# Nanobody variants against an Spx/MgsR family protein

The target was an Spx/MgsR family RNA polymerase-binding regulatory protein from Alicyclobacillaceae.

Target sequence: MVLYGYRRCSTCRNALKTLQDSGAQVEFHDIVDMPPSEEMIRTWMDKSGRPIEDFVNTRGTVYRERDLKNAKFTEDEWVRELSQDGKLLKRPILVTDKEVFVGYHEGAYRRIALGAGA

Starting nanobody, numbered sequentially along the chain: EVQLVESGGGLVQPGGSLTLSCAASGFTIEFDIMAWYRQAPGKKRELVAGITYEGSTKYMDSVKGRFTISRDNAKNSVYLQMNSLRAEDTAVYYCATDLENADDLEDLYADLNLWGQGTLVTVSS

Backbone model:
């Protein structure tokens, strides 16, 4: 499984620790150093069933300074923006062969780490 | 059970000094920007000082040279040394950060998502 996040994000570090403490073998992918491709983001949308809006980090400096609450971006434009600046991507994102989980919830992460076959 | 707890507030005379402490629990502050804010009665909450994980600092103009923010990652704590206190420094002081978006000083102007309960500082003769 891969945990997509940012190494300086406290929630991302807590999420990684929860997965490791539950016995998971986890690859950590830093989305600020290596933003995900547009194709990967679309794969996450399909696999999670979530709209692009659920992947946008609306709490960060980039969103605020660019006044993005007033942006009229299409889905394609949002996917492109997220692929160009990982600080705009909501974090963490947990990706397994079975599911994509946006954000962190301790109980959900323990379930995913322990019961990948259920 | 992620929280910040401030301590060290109290009553002090003008020209006096206090040290405020902020203890973090449920997360480590190693990579977080940490800040002190204050709110006087009837006034808006304002940023007093911030410190990055690398040690870069920012201060409001009225406290420069009098206040010093510092961090001790081994104790998971942040401090505010307040010297040459004035009546206008009277406020409730809050420790704050953001669990997702606290990697540079510009993040201090966003809506932070983790706040302490505050500690009262009263400067009065």
């Amino acid at each position: 499984m891969v945990l997509y996040g940012y190494r300086r994000c406290s929630t991302c570090r807590n999420a990684l620790k929860t997965l490791q403490d539950s016995g998971a073998q986890v690859e950590f992918h830093d989305i600020v150093d290596m933003p995900p491709s547009e194709e990967m983001i679309r794969t996450w949308m399909d696999k999670s069933g979530r709209p692009i809006e659920d992947f946008v980090n609306t709490r960060g400096t980039v969103y605020r300074e660019r006044d993005l609450k007033n942006a009229k971006f299409t889905e394609d434009e949002w996917v492109r923006e997220l692929s160009q600046d990982g600080k705009l991507l909501k974090r963490p994102i947990l990706v397994t062969d079975k599911e994509v989980f946006v954000g962190y919830h301790e109980g959900a992460y323990r379930r995913i780490a322990l019961g990948a076959g259920a | 059970e992620v929280q910040l707890v401030e301590s060290g507030g109290g009553l002090v005379q003008p020209g006096g000094s206090l040290t405020l402490s902020c203890a973090a629990s449920g997360f480590t502050i190693e990579f977080d920007i940490m800040a002190w804010y204050r709110q006087a009665p009837g006034k808006k909450r304002e940023l007093v000082a911030g410190i990055t994980y690398e040690g870069s600092t920012k201060y409001m103009d009225s406290v420069k040279g009098r206040f010093t923010i510092s961090r001790d990652n081994a104790k998971n704590s942040v401090y505010l040394q307040m010297n040459s206190l004035r009546a206008e420094d009277t406020a409730v002081y809050y420790c704050a950060t953001d669990l997702e978006n606290a990697d540079d000083l510009e993040d201090l102007y966003a809506d932070l998502n983790l706040w302490g309960q505050g500690t009262l500082v009263t400067v009065s003769s």

All structures and binding outcomes here were predicted from modelled complexes of target and binder, and none was measured.

## Round 1: L99K

For binding to the target, L99K was predicted to be detrimental. In the binder's CDR3 loop, L99 had used its backbone to hydrogen bond with S10 and T11 in a target helix. With lysine there, the binder could not be placed reliably. A positive charge may have been unwelcome near so many target arginines. The starting design remained the incumbent, the best design so far.

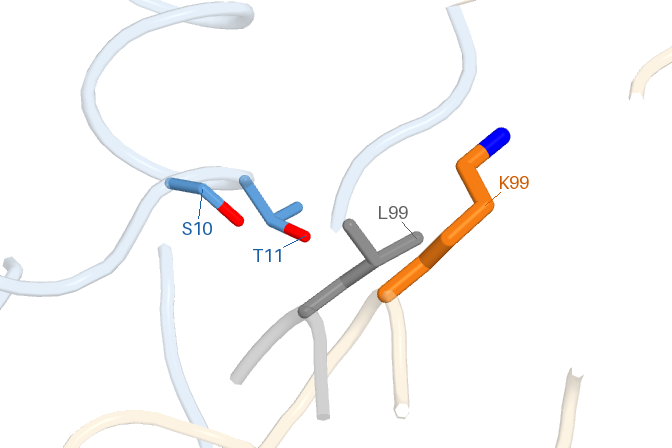
Binder swap L99K beside target S10 and T11, with the old side chain gray, the new one orange and target residues blue. These views use one predicted model apiece and draw its polar contacts as dashes; the description keeps to bonds found in a majority of the models.

## Round 2: F31E, E54M and N101Y

With F31E, E54M and N101Y, the binder ranked below the incumbent in predicted binding. F31 in CDR1 had rested against target R8 and R13, while E54 in CDR2 had no consistent partner. N101 in CDR3 had hydrogen bonded to target N57 and R91 and lain against G60. The variant's placement was uncertain. Losing the ring at 31 or crowding the polar site at 101 could have hurt, but no swap was isolated, and none was kept.

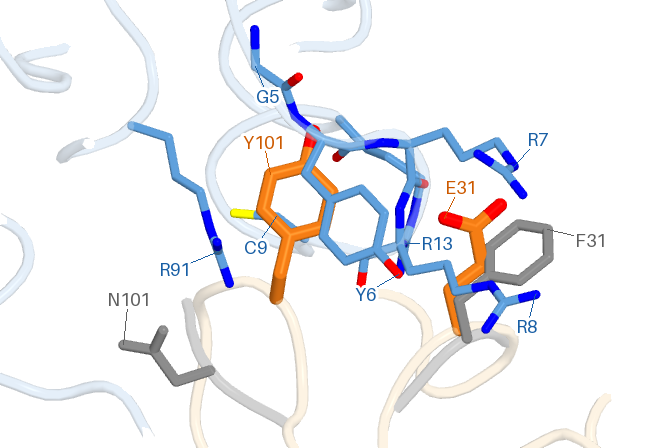
N101Y and F31E laid onto the earlier design's pose, near target residues including R8, R13 and R91.

## Round 3: Y53S

The Y53S variant seemed, in the model, to bind more strongly than the incumbent. Y53 in CDR2 had both leaned on target R8 and hydrogen bonded to it. Serine kept only the hydrogen bond, and the neighbouring binder residue E54 gained a salt bridge to R8. Removing the ring plausibly let the carboxylate reach the arginine. Y53S was carried forward.

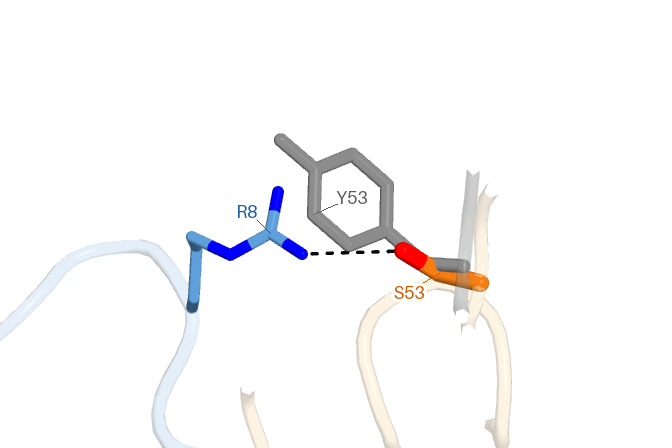
Binder swap Y53S beside target R8.

## Round 4: F27L

Against the incumbent, predicted binding with F27L was far weaker. F27 in CDR1 had packed against target S10, and the leucine variant yielded no dependable complex. Leucine is also hydrophobic, but it is smaller and lacks a flat ring, so it may have supported the loop less well. F27 stayed.

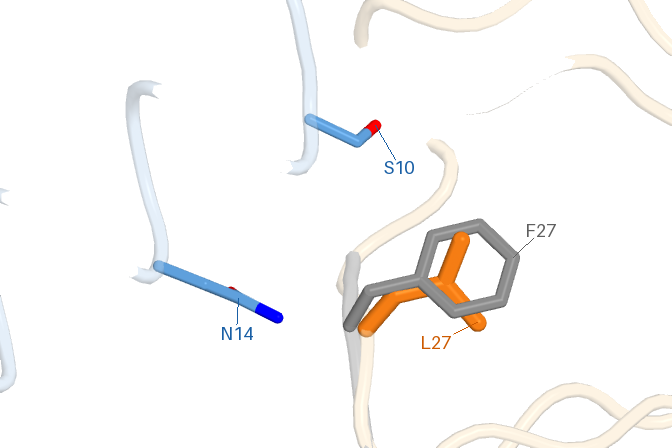
F27L laid onto the earlier design's pose, with target S10 and N14.

## Round 5: L112Y

When L112Y was assessed, the binder was predicted to perform much like the incumbent. L112 in CDR3 had only grazed target R59, and tyrosine made no lasting contact. Elsewhere, binder A102 settled against target R8, and binder D107 formed a salt bridge with target R64. In exchange, binder N101 lost its packing against target G60, and binder D103 lost both its packing against target Y6 and its salt bridge to K87. These shifts may have cancelled out, and the swap was not kept.

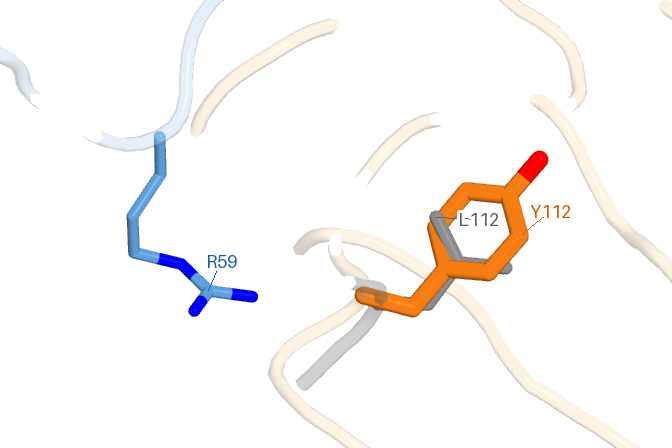
Binder swap L112Y near target R59.

## Round 6: F27V, S53T and L99R

With F27V, S53T and L99R, the binder's predicted hold on the target loosened greatly. The swaps touched every CDR, at residues that had packed against target S10, hydrogen bonded to target R8, and paired with the backbone of target S10 and T11, respectively. No clear binding arrangement emerged. A smaller residue at 27 and a positive charge at 99 echoed earlier setbacks, although the blame could not be apportioned. The incumbent stood.

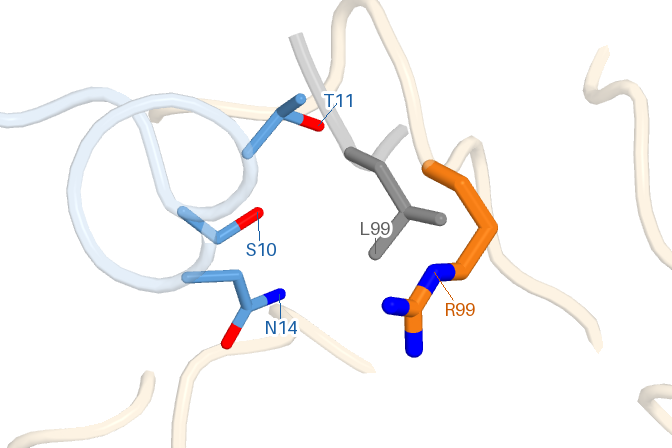
Binder swap L99R with target S10, T11 and N14.

## Round 7: T52L, E100D and N113D

Together, T52L, E100D and N113D were predicted to be highly detrimental to binding. T52 in CDR2 had no regular contact, and N113 in CDR3 had rested on target R59. Binder E100 had been much busier, packing against target C9 and T11, hydrogen bonding to T11, forming a salt bridge with R59 and reaching R91 through its backbone. The variant could not be positioned with confidence. Aspartate's shorter reach at 100 was one possible cause among several, and all the swaps were dropped.

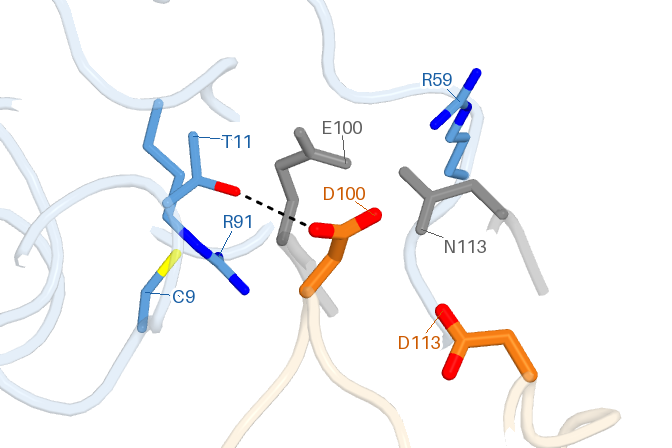
Binder swaps E100D and N113D with target C9, T11, R59 and R91.

## Round 8: L99P

With L99P, the binder ranked above the incumbent in predicted binding. Proline preserved the backbone pairing with target S10 and T11, though a further hydrogen bond to T11 disappeared. Binder T28 gained a backbone hydrogen bond to target S10, and binder D103 gained a salt bridge to target R8. Meanwhile, binder E100 gave up its side-chain contacts with target C9 and R59 and a hydrogen bond to T11.

Proline's ring restricts backbone rotation, so it may have held CDR3 in a shape suited to the target helix. L99P joined Y53S in the incumbent.

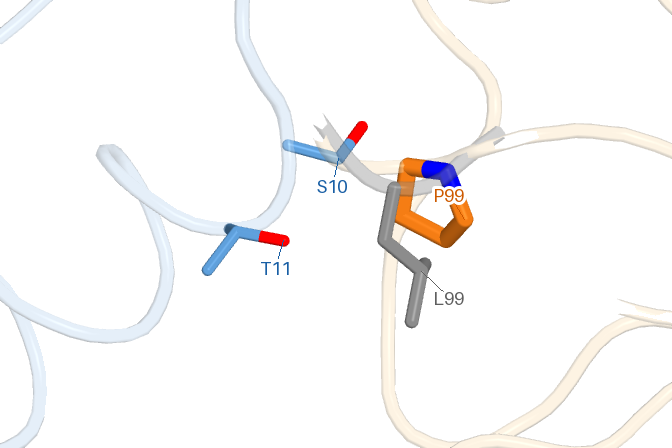
Binder swap L99P beside target S10 and T11.

## Round 9: A110Y, D111E and N113K

The variant with the CDR3 swaps A110Y, D111E and N113K appeared, as modelled, to bind less strongly than the incumbent. A110 had skimmed target R64, and the much larger tyrosine merely brushed R64 and E65. D111's backbone hydrogen bond to target R59 gave way to glancing contacts with R59 and R64. K113 still lay against target R59, bringing like charges together. Binder D103 also traded its hydrogen bond to target Y6 and salt bridge to R8 for a salt bridge to R91. Any of these changes might have contributed, and the set was discarded.

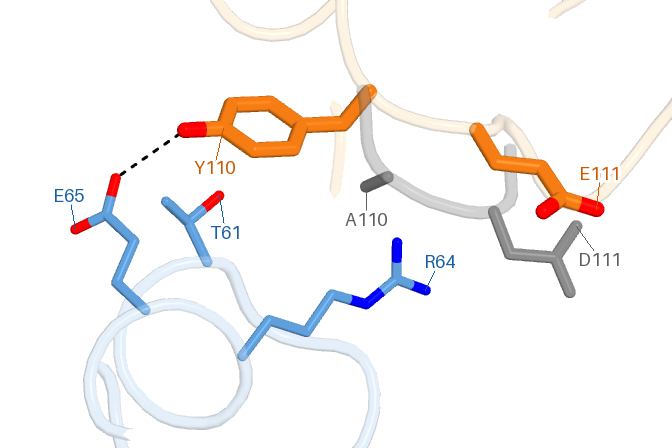
Binder swaps A110Y and D111E near target T61, R64 and E65.

## Round 10: N101D

Compared with the incumbent, N101D gave far weaker computed binding. Binder N101 had hydrogen bonded to target N57 and R91 and packed against R59. The aspartate variant had no trustworthy placement. An acid might seem a good match for nearby arginines, but it lacks asparagine's side-chain hydrogen bond donor, which this site may have needed. N101 was retained.

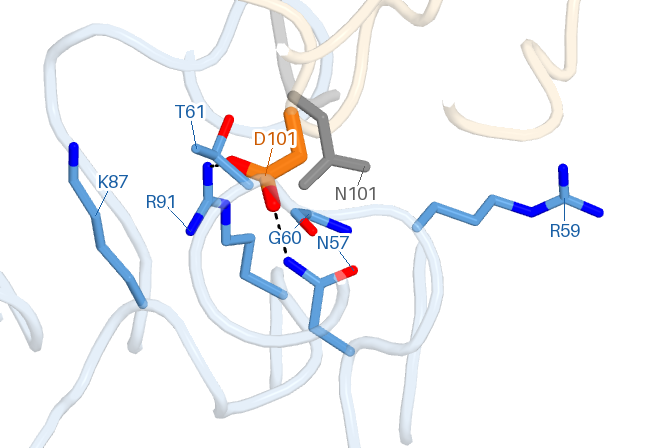
Binder swap N101D among target residues including N57, R59 and R91.

## Round 11: D107N

On assessment of D107N, the binder was predicted to underperform the incumbent. D107 in CDR3 had hydrogen bonded to target T61. Asparagine kept that bond and added one to the T61 backbone, while binder D104 and E106 came to rest against the same threonine. These added contacts did not explain the decline. The lost negative charge may have mattered on this basic surface, and D107 stayed.

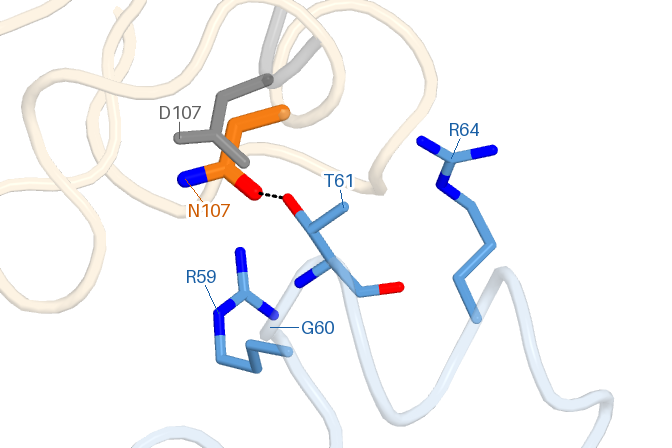
Binder swap D107N with target R59, G60, T61 and R64.

## Round 12: G26N, I33V and E106Q

With G26N, I33V and E106Q, the binder's modelled hold on the target tightened greatly. In CDR1, N26 kept glycine's backbone hydrogen bond to target N14, and position 33 made no steady contact before or after. In CDR3, E106 had sat close to target E65, another negative charge. Neutral glutamine instead packed against target T61, and binder D103 gained packing against target R8.

Relief of charge repulsion was the most evident explanation, although E106Q was never tried alone. All three swaps entered the incumbent.

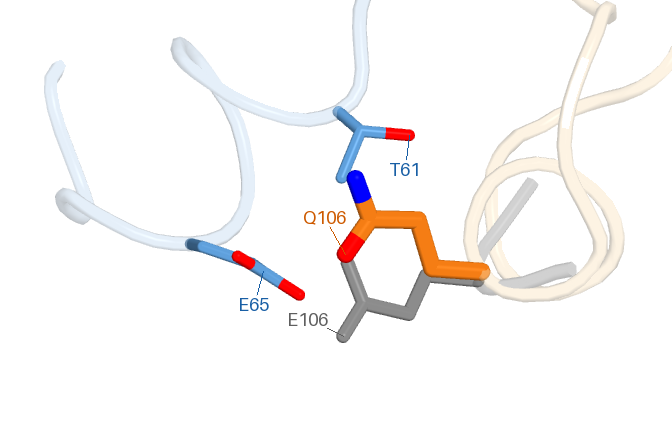
Binder swap E106Q beside target T61 and E65.

## Round 13: P99F, E100D and N113D

For predicted binding, the combination of P99F, E100D and N113D was severely detrimental. The binder's backbone had bonded to target S10 and T11 at P99, and to T11 and R91 at E100, while binder N113 had leaned on target R59. No convincing complex was obtained for the variant. E100D and N113D had also been in the unsuccessful set of round 7, so the loss could not be assigned to phenylalanine alone. None was adopted.

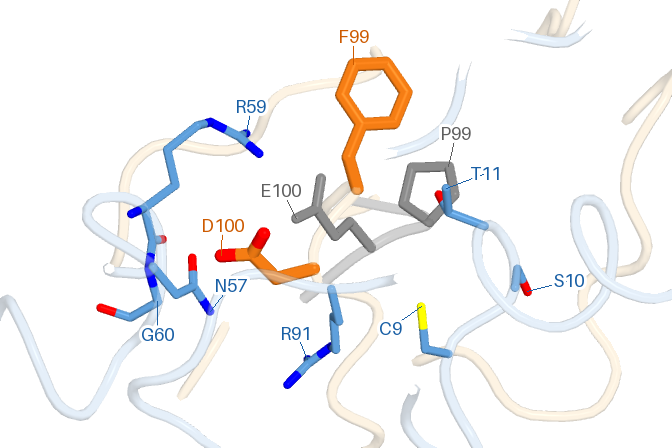
E100D and P99F laid onto the earlier design's pose, near target residues including S10, T11, R59 and R91.

## Round 14: N101A

With N101A, the design was expected to rank far below the incumbent as a binder. Alanine removed the amide that had hydrogen bonded to target N57 and R91, and the binder's position became uncertain. Since both a small nonpolar residue and a similarly sized acid had fared badly, the neutral amide itself appeared important. N101 again stayed.

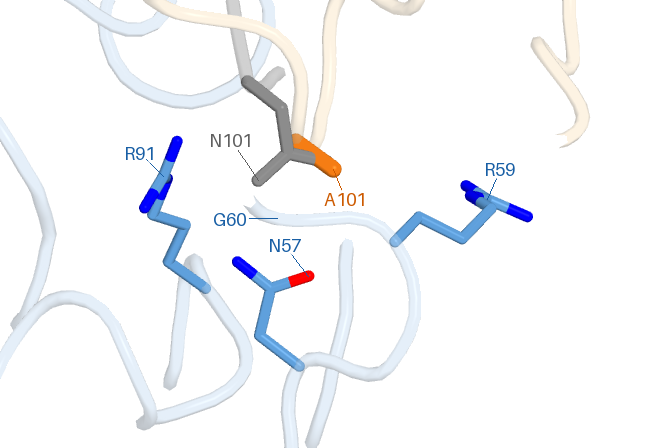
Binder swap N101A with target N57, R59, G60 and R91.

## Round 15: Y109T

The Y109T variant seemed, by prediction, to bind about as strongly as the incumbent. Y109 in CDR3 had hydrogen bonded to target R64 through its backbone, whereas threonine packed against that arginine. The aromatic ring apparently offered little that a smaller residue could not replace. The incumbent was unchanged.

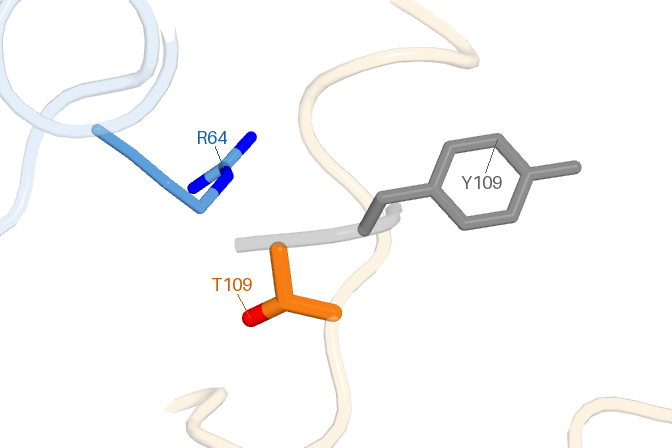
Binder swap Y109T beside target R64.

## Round 16: E30I

Set against the incumbent, E30I was roughly equivalent in computed binding. E30 in CDR1 had formed a salt bridge with target R13, which isoleucine scarcely reached. Binder T28 also lost its backbone hydrogen bond to target S10, and binder F31 its packing against R13. The contacts did not explain why these losses cost so little. E30 remained.

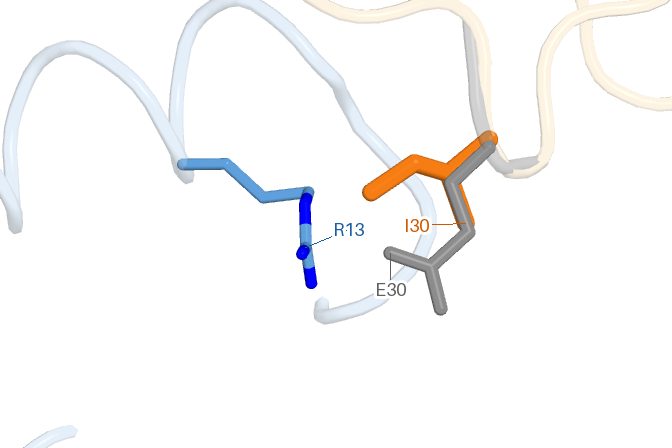
Binder swap E30I beside target R13.

## Round 17: P99N

Evaluated with P99N, the binder fell far short of the incumbent in predicted binding. Asparagine kept the backbone pairing with target S10 and T11 and added a backbone hydrogen bond to T11. Binder T28 and D32 regained bonds to target R13, and binder S53 regained its hydrogen bond to target R8. However, binder E30 lost its salt bridge to target R13, and binder E100 its backbone bond to target T11. This exchange did not account for so large a drop, which may instead have reflected the loss of proline's rigidity. P99 was kept.

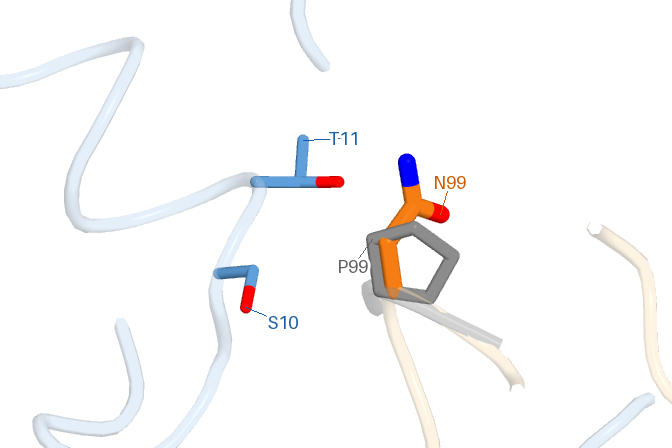
Binder swap P99N with target S10 and T11.

## Round 18: P99H

With P99H, the binder's expected hold on the target loosened sharply. Where proline had paired with the backbone of target S10 and T11, histidine gave no reliable complex to inspect. A freer backbone and a bulkier side chain may both have suited this position poorly. The swap was rejected.

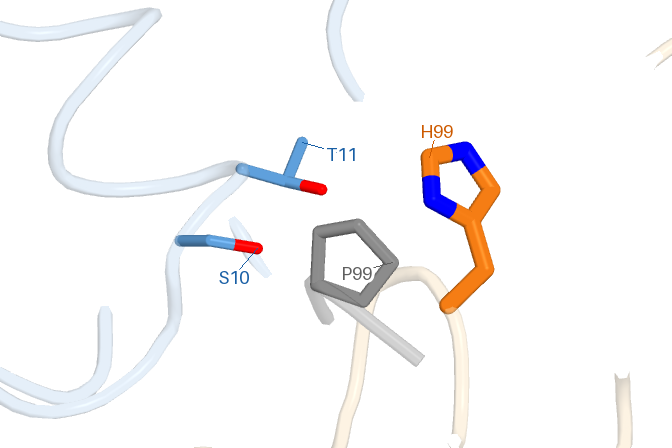
Binder swap P99H with target S10 and T11.

## The design with G26N, I33V, Y53S, L99P and E106Q

The incumbent from round 12 was the best design overall. Its predicted binding was far better than that of the start, and its interface was modelled with confidence.

Final sequence: EVQLVESGGGLVQPGGSLTLSCAASNFTIEFDVMAWYRQAPGKKRELVAGITSEGSTKYMDSVKGRFTISRDNAKNSVYLQMNSLRAEDTAVYYCATDPENADDLQDLYADLNLWGQGTLVTVSS

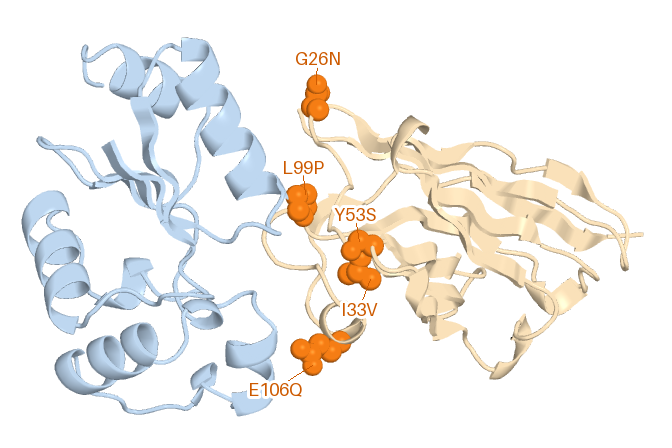
The whole final complex, with the target pale blue, the binder pale orange and side chains that differ from the start as orange spheres.

The predictions favored a binder that met this arginine-rich site with backbone hydrogen bonds and well-placed acids. CDR3 carried most of the interface. Proline was the best residue tried at 99, against target S10 and T11, followed in the chain by glutamate at 100 and an asparagine at 101 that reached target N57 and R91. Binder D98 paired with target R59, and binder E54 and D103 with target R8. Aspartate was preferred to asparagine at 107, but at 106, near target E65, the best design carried neutral glutamine.

In the other loops, the predictions favored phenylalanine over leucine at 27 and a small serine over tyrosine at 53, with binder F31 retained against target R8 and R13. Positions 30, 109 and 112 tolerated the swaps tried. The changes to avoid were replacing P99 or N101, shrinking F27, neutralizing D107 and, on the less direct evidence of combined swaps, placing an acid beside target E65 or pairing E100D with N113D.